# A nanobody against glutamyl-tRNA amidotransferase

A phenylalanine sits among charged and polar neighbours on a largely helical face of our target, a glutamyl-tRNA amidotransferase sequence from the Bacteroidota/Chlorobiota group. All structures and outcomes here come from computation, and none from measured affinities.

Target: MLIETIRKDMQKAKMAKETVKANLLSTLYAEIFTQSKSGKEMTEDDEFKIIRKFIKNADDTIALGVSEEAVTKLNEEKKILEAYLPAQLSKEKIEEIITSLVAEGKTMKEIMPYFKENHNGLYDGRMVSEIVKAKTA

Starting nanobody: EVQLVESGGGLVQAGESLRLSCAASGSISRFYNVGWYRQPPGKQREGVAAIQFPSQPYYAESVKGRFAISKANAKNTVYLQMNSLRPEDTAVYYCKVNDADYDYWGQGTQVTVSS

Folding the sequences together gives this model.
Amino acid sequence: MLIETIRKDMQKAKMAKETVKANLLSTLYAEIFTQSKSGKEMTEDDEFKIIRKFIKNADDTIALGVSEEAVTKLNEEKKILEAYLPAQLSKEKIEEIITSLVAEGKTMKEIMPYFKENHNGLYDGRMVSEIVKAKTA
Amino acid sequence: EVQLVESGGGLVQAGESLRLSCAASGSISRFYNVGWYRQPPGKQREGVAAIQFPSQPYYAESVKGRFAISKANAKNTVYLQMNSLRPEDTAVYYCKVNDADYDYWGQGTQVTVSS
């Protein structure tokens, strides 16, 4: 589970006086811990979903037109968060997979579950949907 | 699905204040960016203010010092206190919340600031 790795990294960042990293990981650890208490079994995919929410939140904040100092801090935070995520499937790899599935006669109805079952958390669902539409039009 | 309803808009004079409210149909404590956006007449929608999870407010430079965003998790409501209003603050104001997968938007409330 990522929560234990995050806890250890948080402690290392505190000892190294890496304040931005320490504060970010403290917030992330607390959120994962809180959701683990919700009565719902926590999976690794649930942890990745939380990390992606933090990244999206940072992107949305940058888009407000905030100060340059805030942008710099938020981009540093995103870099730290991205290091915990598994390698994302590239657009080229997603296209390759979809092309193969379309060649097998698969439709959107079959391709979207394939990605959820085999690559959960490693792709942008909007990108997959758009590529499927382009290759089946 | 989350539904958002904005209220508190209206016509005011320059220099006056308004407070916008955004009521959510679900718990807002679990959303990772809650905020306000606006669309001035004939312009693109632009960001105004947001609360970065869990509680850190951020503001567009054009409103910093005049506007204050807050939320009341117990009421599932997001607020925007708008002070020292200017004619250029005239816009339709939208509430937004997000999760990792989707942004959810309200229908908007009109704010008109006359000189």
């Amino acid at each position: 589970m990522l929560i234990e790795t995050i806890r250890k990294d948080m402690q290392k960042a505190k000892m190294a006086k890496e304040t931005v990293k320490a504060n970010l990981l403290s917030t992330l650890y607390a959120e994962i811990f809180t959701q683990s208490k919700s009565g719902k079994e926590m999976t690794e995919d649930d942890e990745f979903k939380i990390i992606r929410k933090f990244i999206k939140n940072a992107d949305d904040t940058i888009a407000l037109g905030v100060s340059e100092e805030a942008v710099t801090k938020l981009n540093e935070e995103k870099k730290i968060l991205e290091a915990y995520l598994p390698a994302q499937l590239s657009k080229e790899k997603i296209e390759e997979i979809i092309t193969s599935l379309v060649a097998e006669g698969k439709t959107m109805k079959e391709i979207m579950p394939y990605f959820k079952e085999n690559h959960n958390g490693l792709y942008d669902g909007r990108m997959v949907s758009e590529i499927v539409k382009a290759k089946t039009a | 699905e989350v539904q958002l309803v904005e209220s508190g808009g209206g016509l005011v004079q320059a220099g006056e204040s308004l407070r916008l409210s955004c009521a959510a149909s679900g718990s807002i404590s679990r959303f990772y960016n809650v905020g306000w956006y606006r669309q001035p007449p004939g312009k693109q929608r632009e960001g105004v203010a947001a609360i970065q999870f869990p509680s850190q407010p951020y503001y567009a430079e054009s409103v910093k010092g005049r506007f204050a965003i807050s939320k009341a998790n117990a009421k599932n409501t997001v607020y925007l206190q708008m002070n020292s209003l200017r004619p250029e603050d005239t816009a339709v104001y939208y509430c937004k919340v997000n999760d990792a997968d989707y942004d959810y938007w309200g229908q908007g409330t009109q704010v008109t600031v006359s000189s």

Numbering runs sequentially along each chain, without an antibody numbering scheme. Each variant makes one change to the nanobody, or binder, and is compared with the baseline, the best design so far.

## CDR2 and the target helices

Binder Tyr58 rests against target Thr61, Val66 and Ala70. Where does Y58L stand relative to the baseline?

Prediction: Far behind. No reliable pose emerges, so there are no new contacts to inspect. Leucine is hydrophobic, but probably cannot cover this patch as a broad, flat ring does.

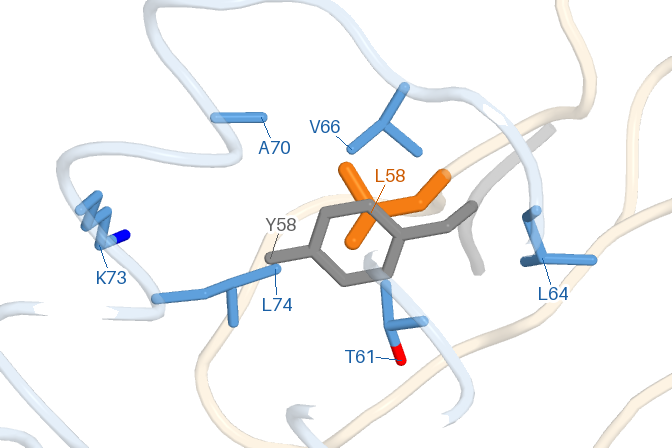
Y58L beside target Thr61, Val66 and Ala70, with the old side chain gray, the new one orange and target residues blue. These views use one predicted model apiece and draw its polar contacts as dashes; the text follows the consensus of the predictions, so the two can differ.

Binder Phe53 lies against target Glu31 and Phe54. True or false: F53V changes binding very little.

Prediction: True. Valine touches target Thr27 instead. Elsewhere, binder Gln52 and Asn98 gain hydrogen bonds to target Thr61 and Asn57, and binder Asp103 pairs with target Lys53, while binder Tyr32 loses its backbone hydrogen bond with target Asn57. These shifts may balance out. The baseline stays.

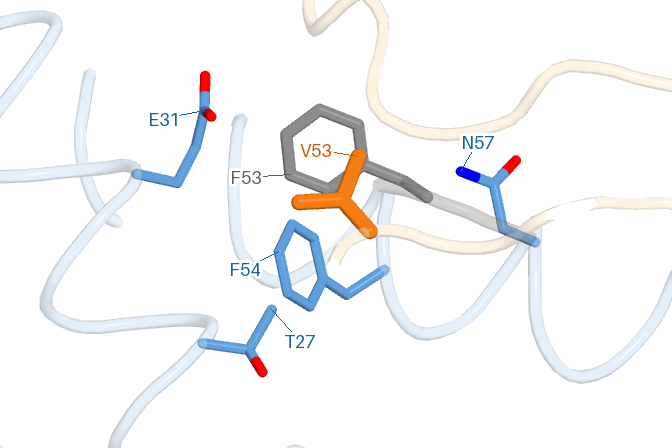
F53V beside target Thr27, Glu31 and Phe54.

Y58G removes the binder ring that covers target Thr61, Val66 and Ala70. Is it expected to enhance or reduce affinity?

Prediction: Reduce it greatly. Again the complex cannot be modelled with confidence. Glycine offers no side chain to bury against this patch and may also loosen the backbone.

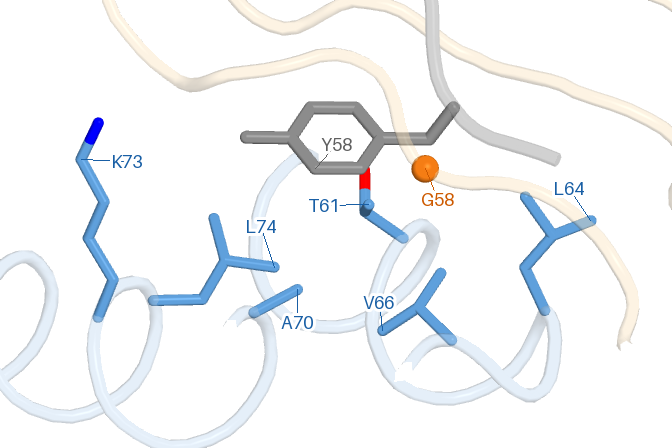
Y58G beside target Thr61, Val66 and Ala70.

Binder Gln52 only grazes target Asn57, Ala58, Thr61, Leu74 and Glu77. How does Q52Y compare with the baseline?

Prediction: Level with it. Tyrosine packs against target Asn57, Ala58, Leu74 and Glu77 and hydrogen-bonds to Glu77. There seems to be room for a ring, but the added contacts bring no clear advantage, and glutamine stays.

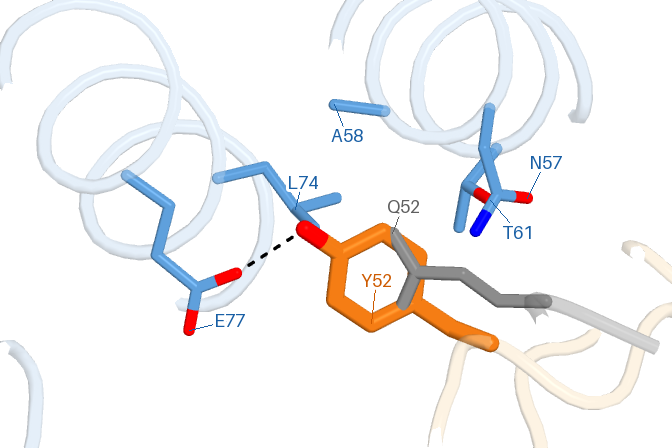
Q52Y beside target Asn57, Ala58, Leu74 and Glu77.

Y58I puts a branched side chain where binder Tyr58 meets target Thr61, Val66 and Ala70. True or false: binding hardly changes.

Prediction: False; it deteriorates sharply, with no dependable pose. Leucine, glycine and isoleucine all fare badly, which suggests that tyrosine's shape and reach matter beyond simple hydrophobicity.

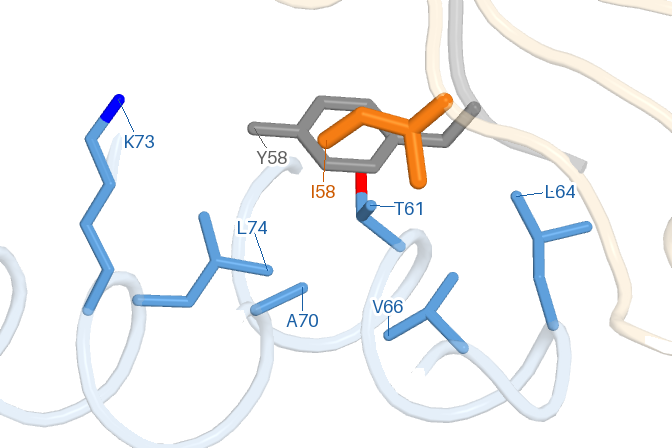
Y58I beside target Thr61, Val66 and Ala70.

Q52T shortens the binder glutamine that brushes target Asn57, Ala58, Thr61, Leu74 and Glu77. Should affinity rise or fall?

Prediction: It falls. Threonine packs against target Asn57 and Thr61 but does not extend toward Leu74 and Glu77, as glutamine and tyrosine do. Length may matter, though the contacts do not settle the cause. The starting design remains the baseline.

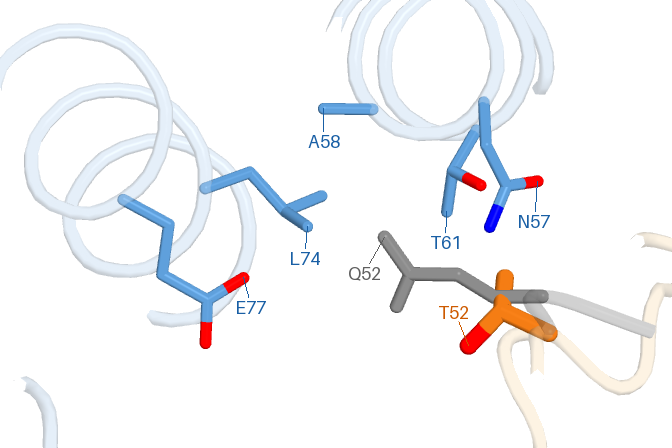
Q52T beside target Asn57, Thr61, Leu74 and Glu77.

## The CDR3 and CDR2 loops

Binder Asp101, in CDR3, has no lasting contact with the target. Where does D101L rank against the baseline?

Prediction: Behind it. Leucine just skims target Lys53. Binder Tyr32 still packs at the interface but loses its hydrogen bonds to target Glu31, Gln35 and Asn57, while binder Asn98 gains contacts with target Lys53 and Asn57. The aspartate may support the loop's shape or complement nearby target lysines, and it is kept.

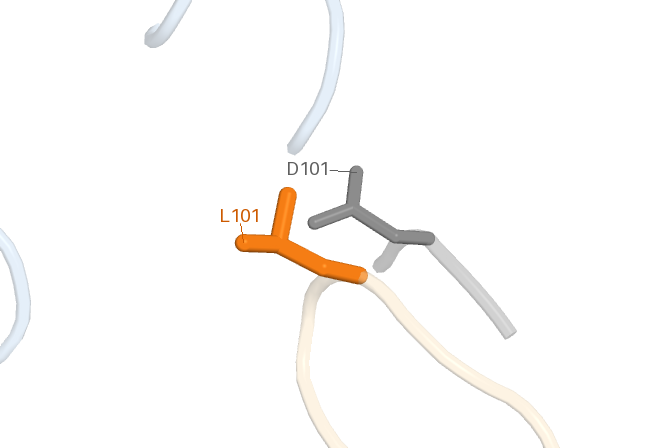
D101L, with the old binder overlaid on the new pose and no target residue near enough to draw.

Binder Pro54, in CDR2, touches target Thr27. True or false: P54G makes little difference to binding.

Prediction: False; binding improves, and P54G joins the baseline. Glycine makes no steady contact itself. Binder Gln52 hydrogen-bonds to target Thr61, and binder Asn98 hydrogen-bonds to target Asn57 and packs on Lys53, although binder Tyr32 loses its backbone bond with Asn57. Removing proline's rigid ring may let the loop settle better. The new hydrogen bonds are unlikely to be the whole explanation, since F53V also makes them.

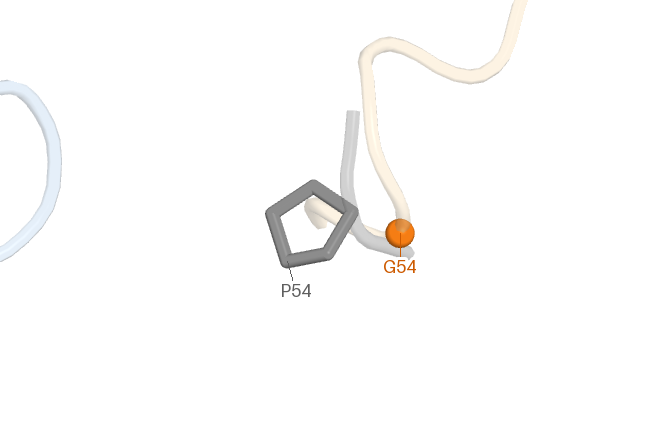
P54G, with the old binder overlaid on the new pose and no target residue near enough to draw.

In this baseline, binder Ala100 touches target Lys49. Is A100L expected to strengthen or weaken binding?

Prediction: Strengthen it, so A100L is carried forward. Leucine spans target Lys49, Ile50 and Lys53. Lysine has a long hydrocarbon stem, so these residues probably form a hydrophobic surface that alanine is too small to cover. Among the accompanying shifts, binder Arg30 gains a salt bridge to target Glu31, and binder Asp103 loses one to target Lys53.

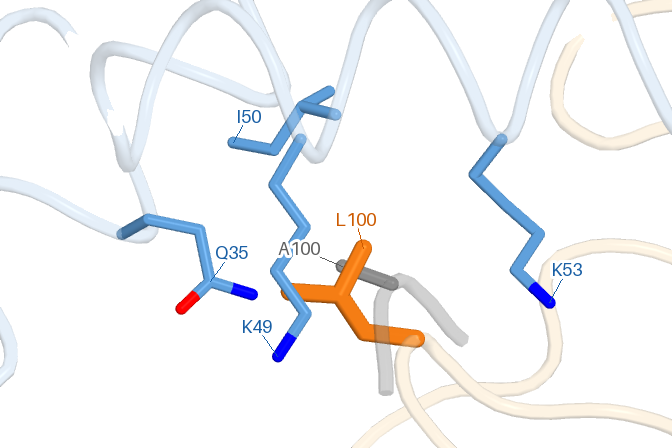
A100L beside target Lys49, Ile50 and Lys53.

## CDR1 and the middle of the site

Binder Tyr32 packs against target Glu31, Lys53 and Phe54, hydrogen-bonds to Glu31 and Gln35, and makes a backbone hydrogen bond with Asn57. Where does Y32Q stand?

Prediction: Far behind the baseline. Glutamine holds no steady contact, and binder Arg30 loses its salt bridge to target Glu31. New CDR3 contacts do not compensate. A flexible amide can form hydrogen bonds, but apparently cannot replace a ring that packs while holding its hydroxyl in position.

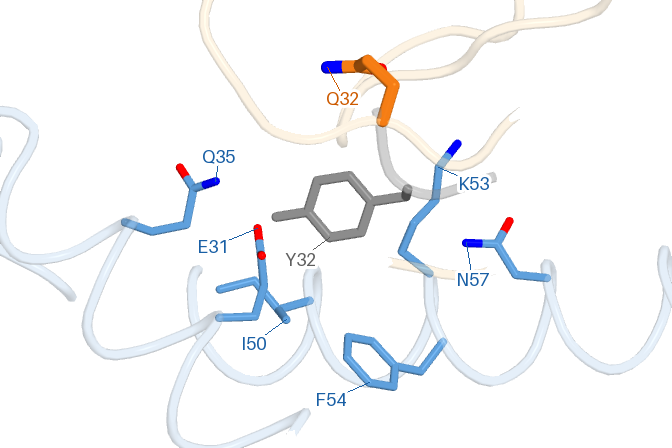
Y32Q beside target Glu31, Gln35, Lys53 and Phe54.

Binder Asn33 rests on target Asn57. True or false: N33M leaves binding much as it is.

Prediction: False; binding improves, and N33M enters the baseline. Methionine keeps the contact with target Asn57 and extends to Asp60 and Thr61. Its long, flexible side chain probably fits along the helix, covering the carbon portions of these polar residues. The gain comes even though binder Tyr32 loses its hydrogen bonds with target Gln35 and Asn57.

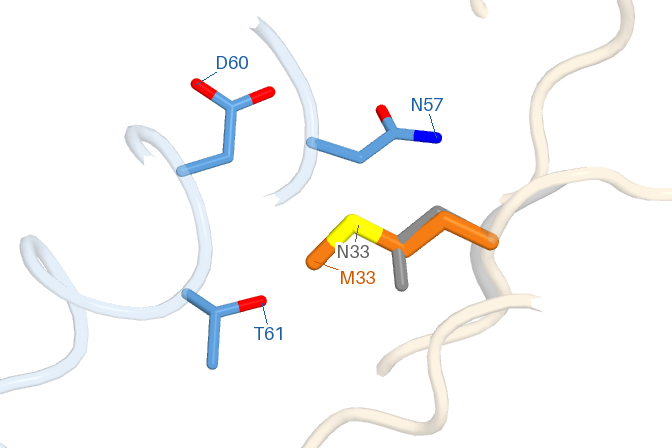
N33M beside target Asn57, Asp60 and Thr61.

## Around target Thr27, Lys53 and Phe54

Binder Gly54 now lies in faint contact with target Thr27. Is G54S expected to enhance or reduce affinity?

Prediction: Neither. Serine is just as loosely engaged with Thr27. The salt bridge from binder Arg30 to target Glu31 and the packing of binder Gln52 on target Asn57 disappear at little cost. The earlier gain may therefore owe more to removing proline than to glycine itself. Glycine stays.

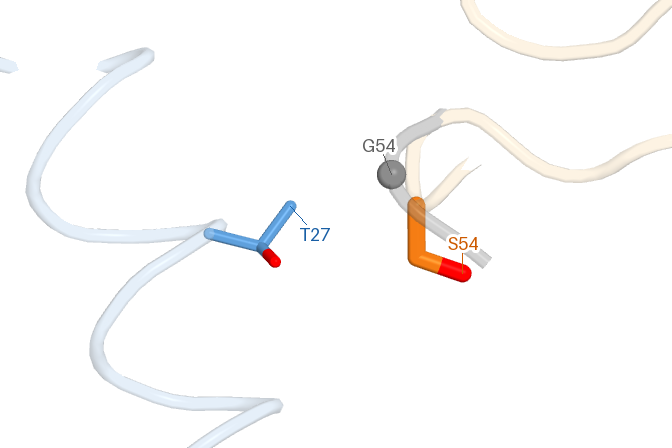
G54S beside target Thr27.

Binder Phe53 now contacts target Thr27, Glu31 and Phe54. How does F53N compare with the baseline?

Prediction: About level. Asparagine retains only the contact with target Phe54. Binder Arg30 and Tyr58 pick up packing on target Thr34 and Val66, respectively, and binder Tyr32 regains its hydrogen bond to target Gln35. With valine also tolerated, this ring seems dispensable, although the baseline keeps it.

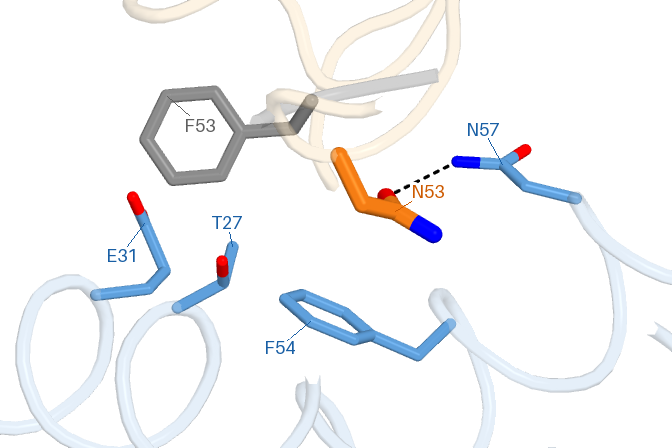
F53N beside target Thr27, Glu31 and Phe54.

Binder Tyr32 hydrogen-bonds to target Glu31 and packs against Glu31, Lys53 and Phe54. True or false: Y32D has little effect on binding.

Prediction: False; binding deteriorates greatly. Aspartate forms a salt bridge with target Lys53, but the ring's packing is gone, as is the backbone hydrogen bond between binder Asp99 and Lys53. An exposed charge pair probably cannot repay the loss of a well-fitted aromatic surface.

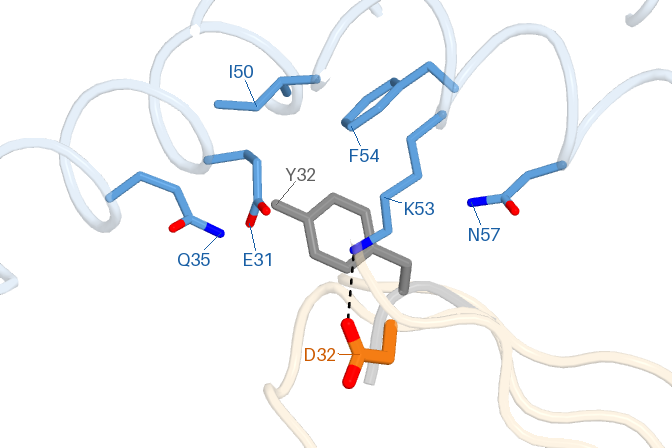
Y32D beside target Glu31, Lys53 and Phe54.

Binder Leu100 covers target Lys49, Ile50 and Lys53. Should L100I raise or lower affinity?

Prediction: Neither. Isoleucine covers the same residues, and binder Arg30 loses its salt bridge to target Glu31 without a clear penalty. This patch seems to reward hydrophobic bulk with either branching pattern. Leucine is retained.

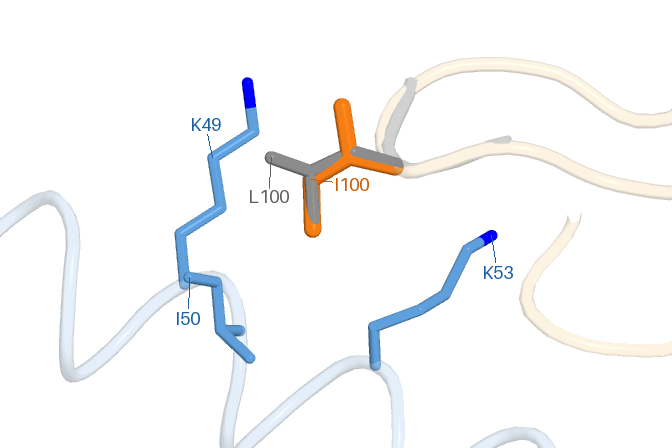
L100I beside target Lys49, Ile50 and Lys53.

Y32E replaces the binder tyrosine that hydrogen-bonds to target Glu31 and lies against Glu31, Lys53 and Phe54. Where does this variant stand?

Prediction: Behind the baseline, which stays. Glutamate packs against target Glu31 and Lys53, perhaps explaining why it fares less badly than glutamine or aspartate. However, it misses target Phe54 and brings a negative charge close to Glu31. The salt bridge from binder Arg30 to Glu31 is also lost.

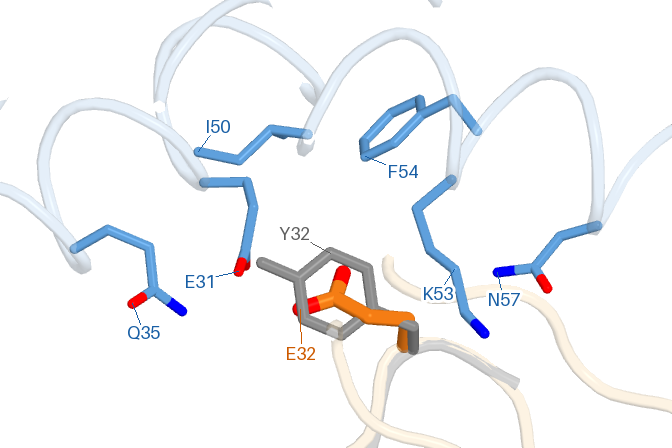
Y32E beside target Glu31, Lys53 and Phe54.

## The whole interface

The best design combines P54G, A100L and N33M. It is predicted to bind far better than the starting nanobody, and its interface is modelled with confidence.

Final nanobody: EVQLVESGGGLVQAGESLRLSCAASGSISRFYMVGWYRQPPGKQREGVAAIQFGSQPYYAESVKGRFAISKANAKNTVYLQMNSLRPEDTAVYYCKVNDLDYDYWGQGTQVTVSS

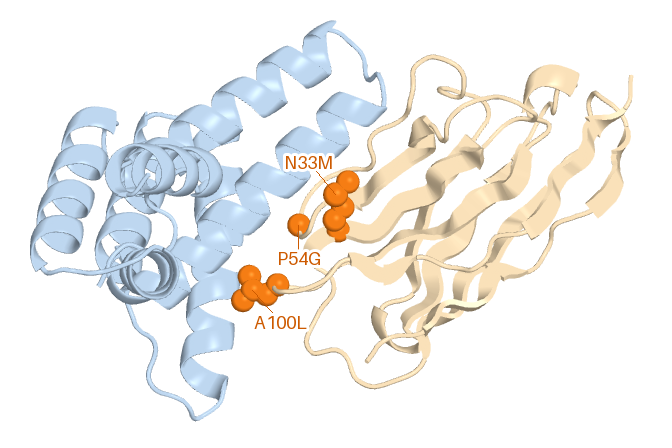
The final complex, with the target pale blue, the binder pale orange and the changed side chains as orange spheres.

The predictions favor tyrosine at binder positions 32 and 58. Tyr32 covers target Glu31, Lys53 and Phe54, and Tyr58 covers Thr61, Ala70 and Leu74 in the final model. Every replacement tried is unfavorable, although other aromatics are untested.

Around these anchors, the predictions favor methionine at binder position 33, along target Asn57, Asp60 and Thr61, and leucine or isoleucine at position 100, over target Lys49, Ile50 and Lys53. Glycine or serine suits binder position 54, glutamine or tyrosine suits 52, and 53 is tolerant. Binder Asp101, which ends up paired with target Lys49, is worth keeping.

The predictions argue against polar or acidic substitutes for binder Tyr32, aliphatic residues or glycine at 58, threonine at 52, proline at 54 and leucine at 101. Overall, they favor close packing on the target's helices, and an added salt bridge or hydrogen bond is no guarantee of a better design.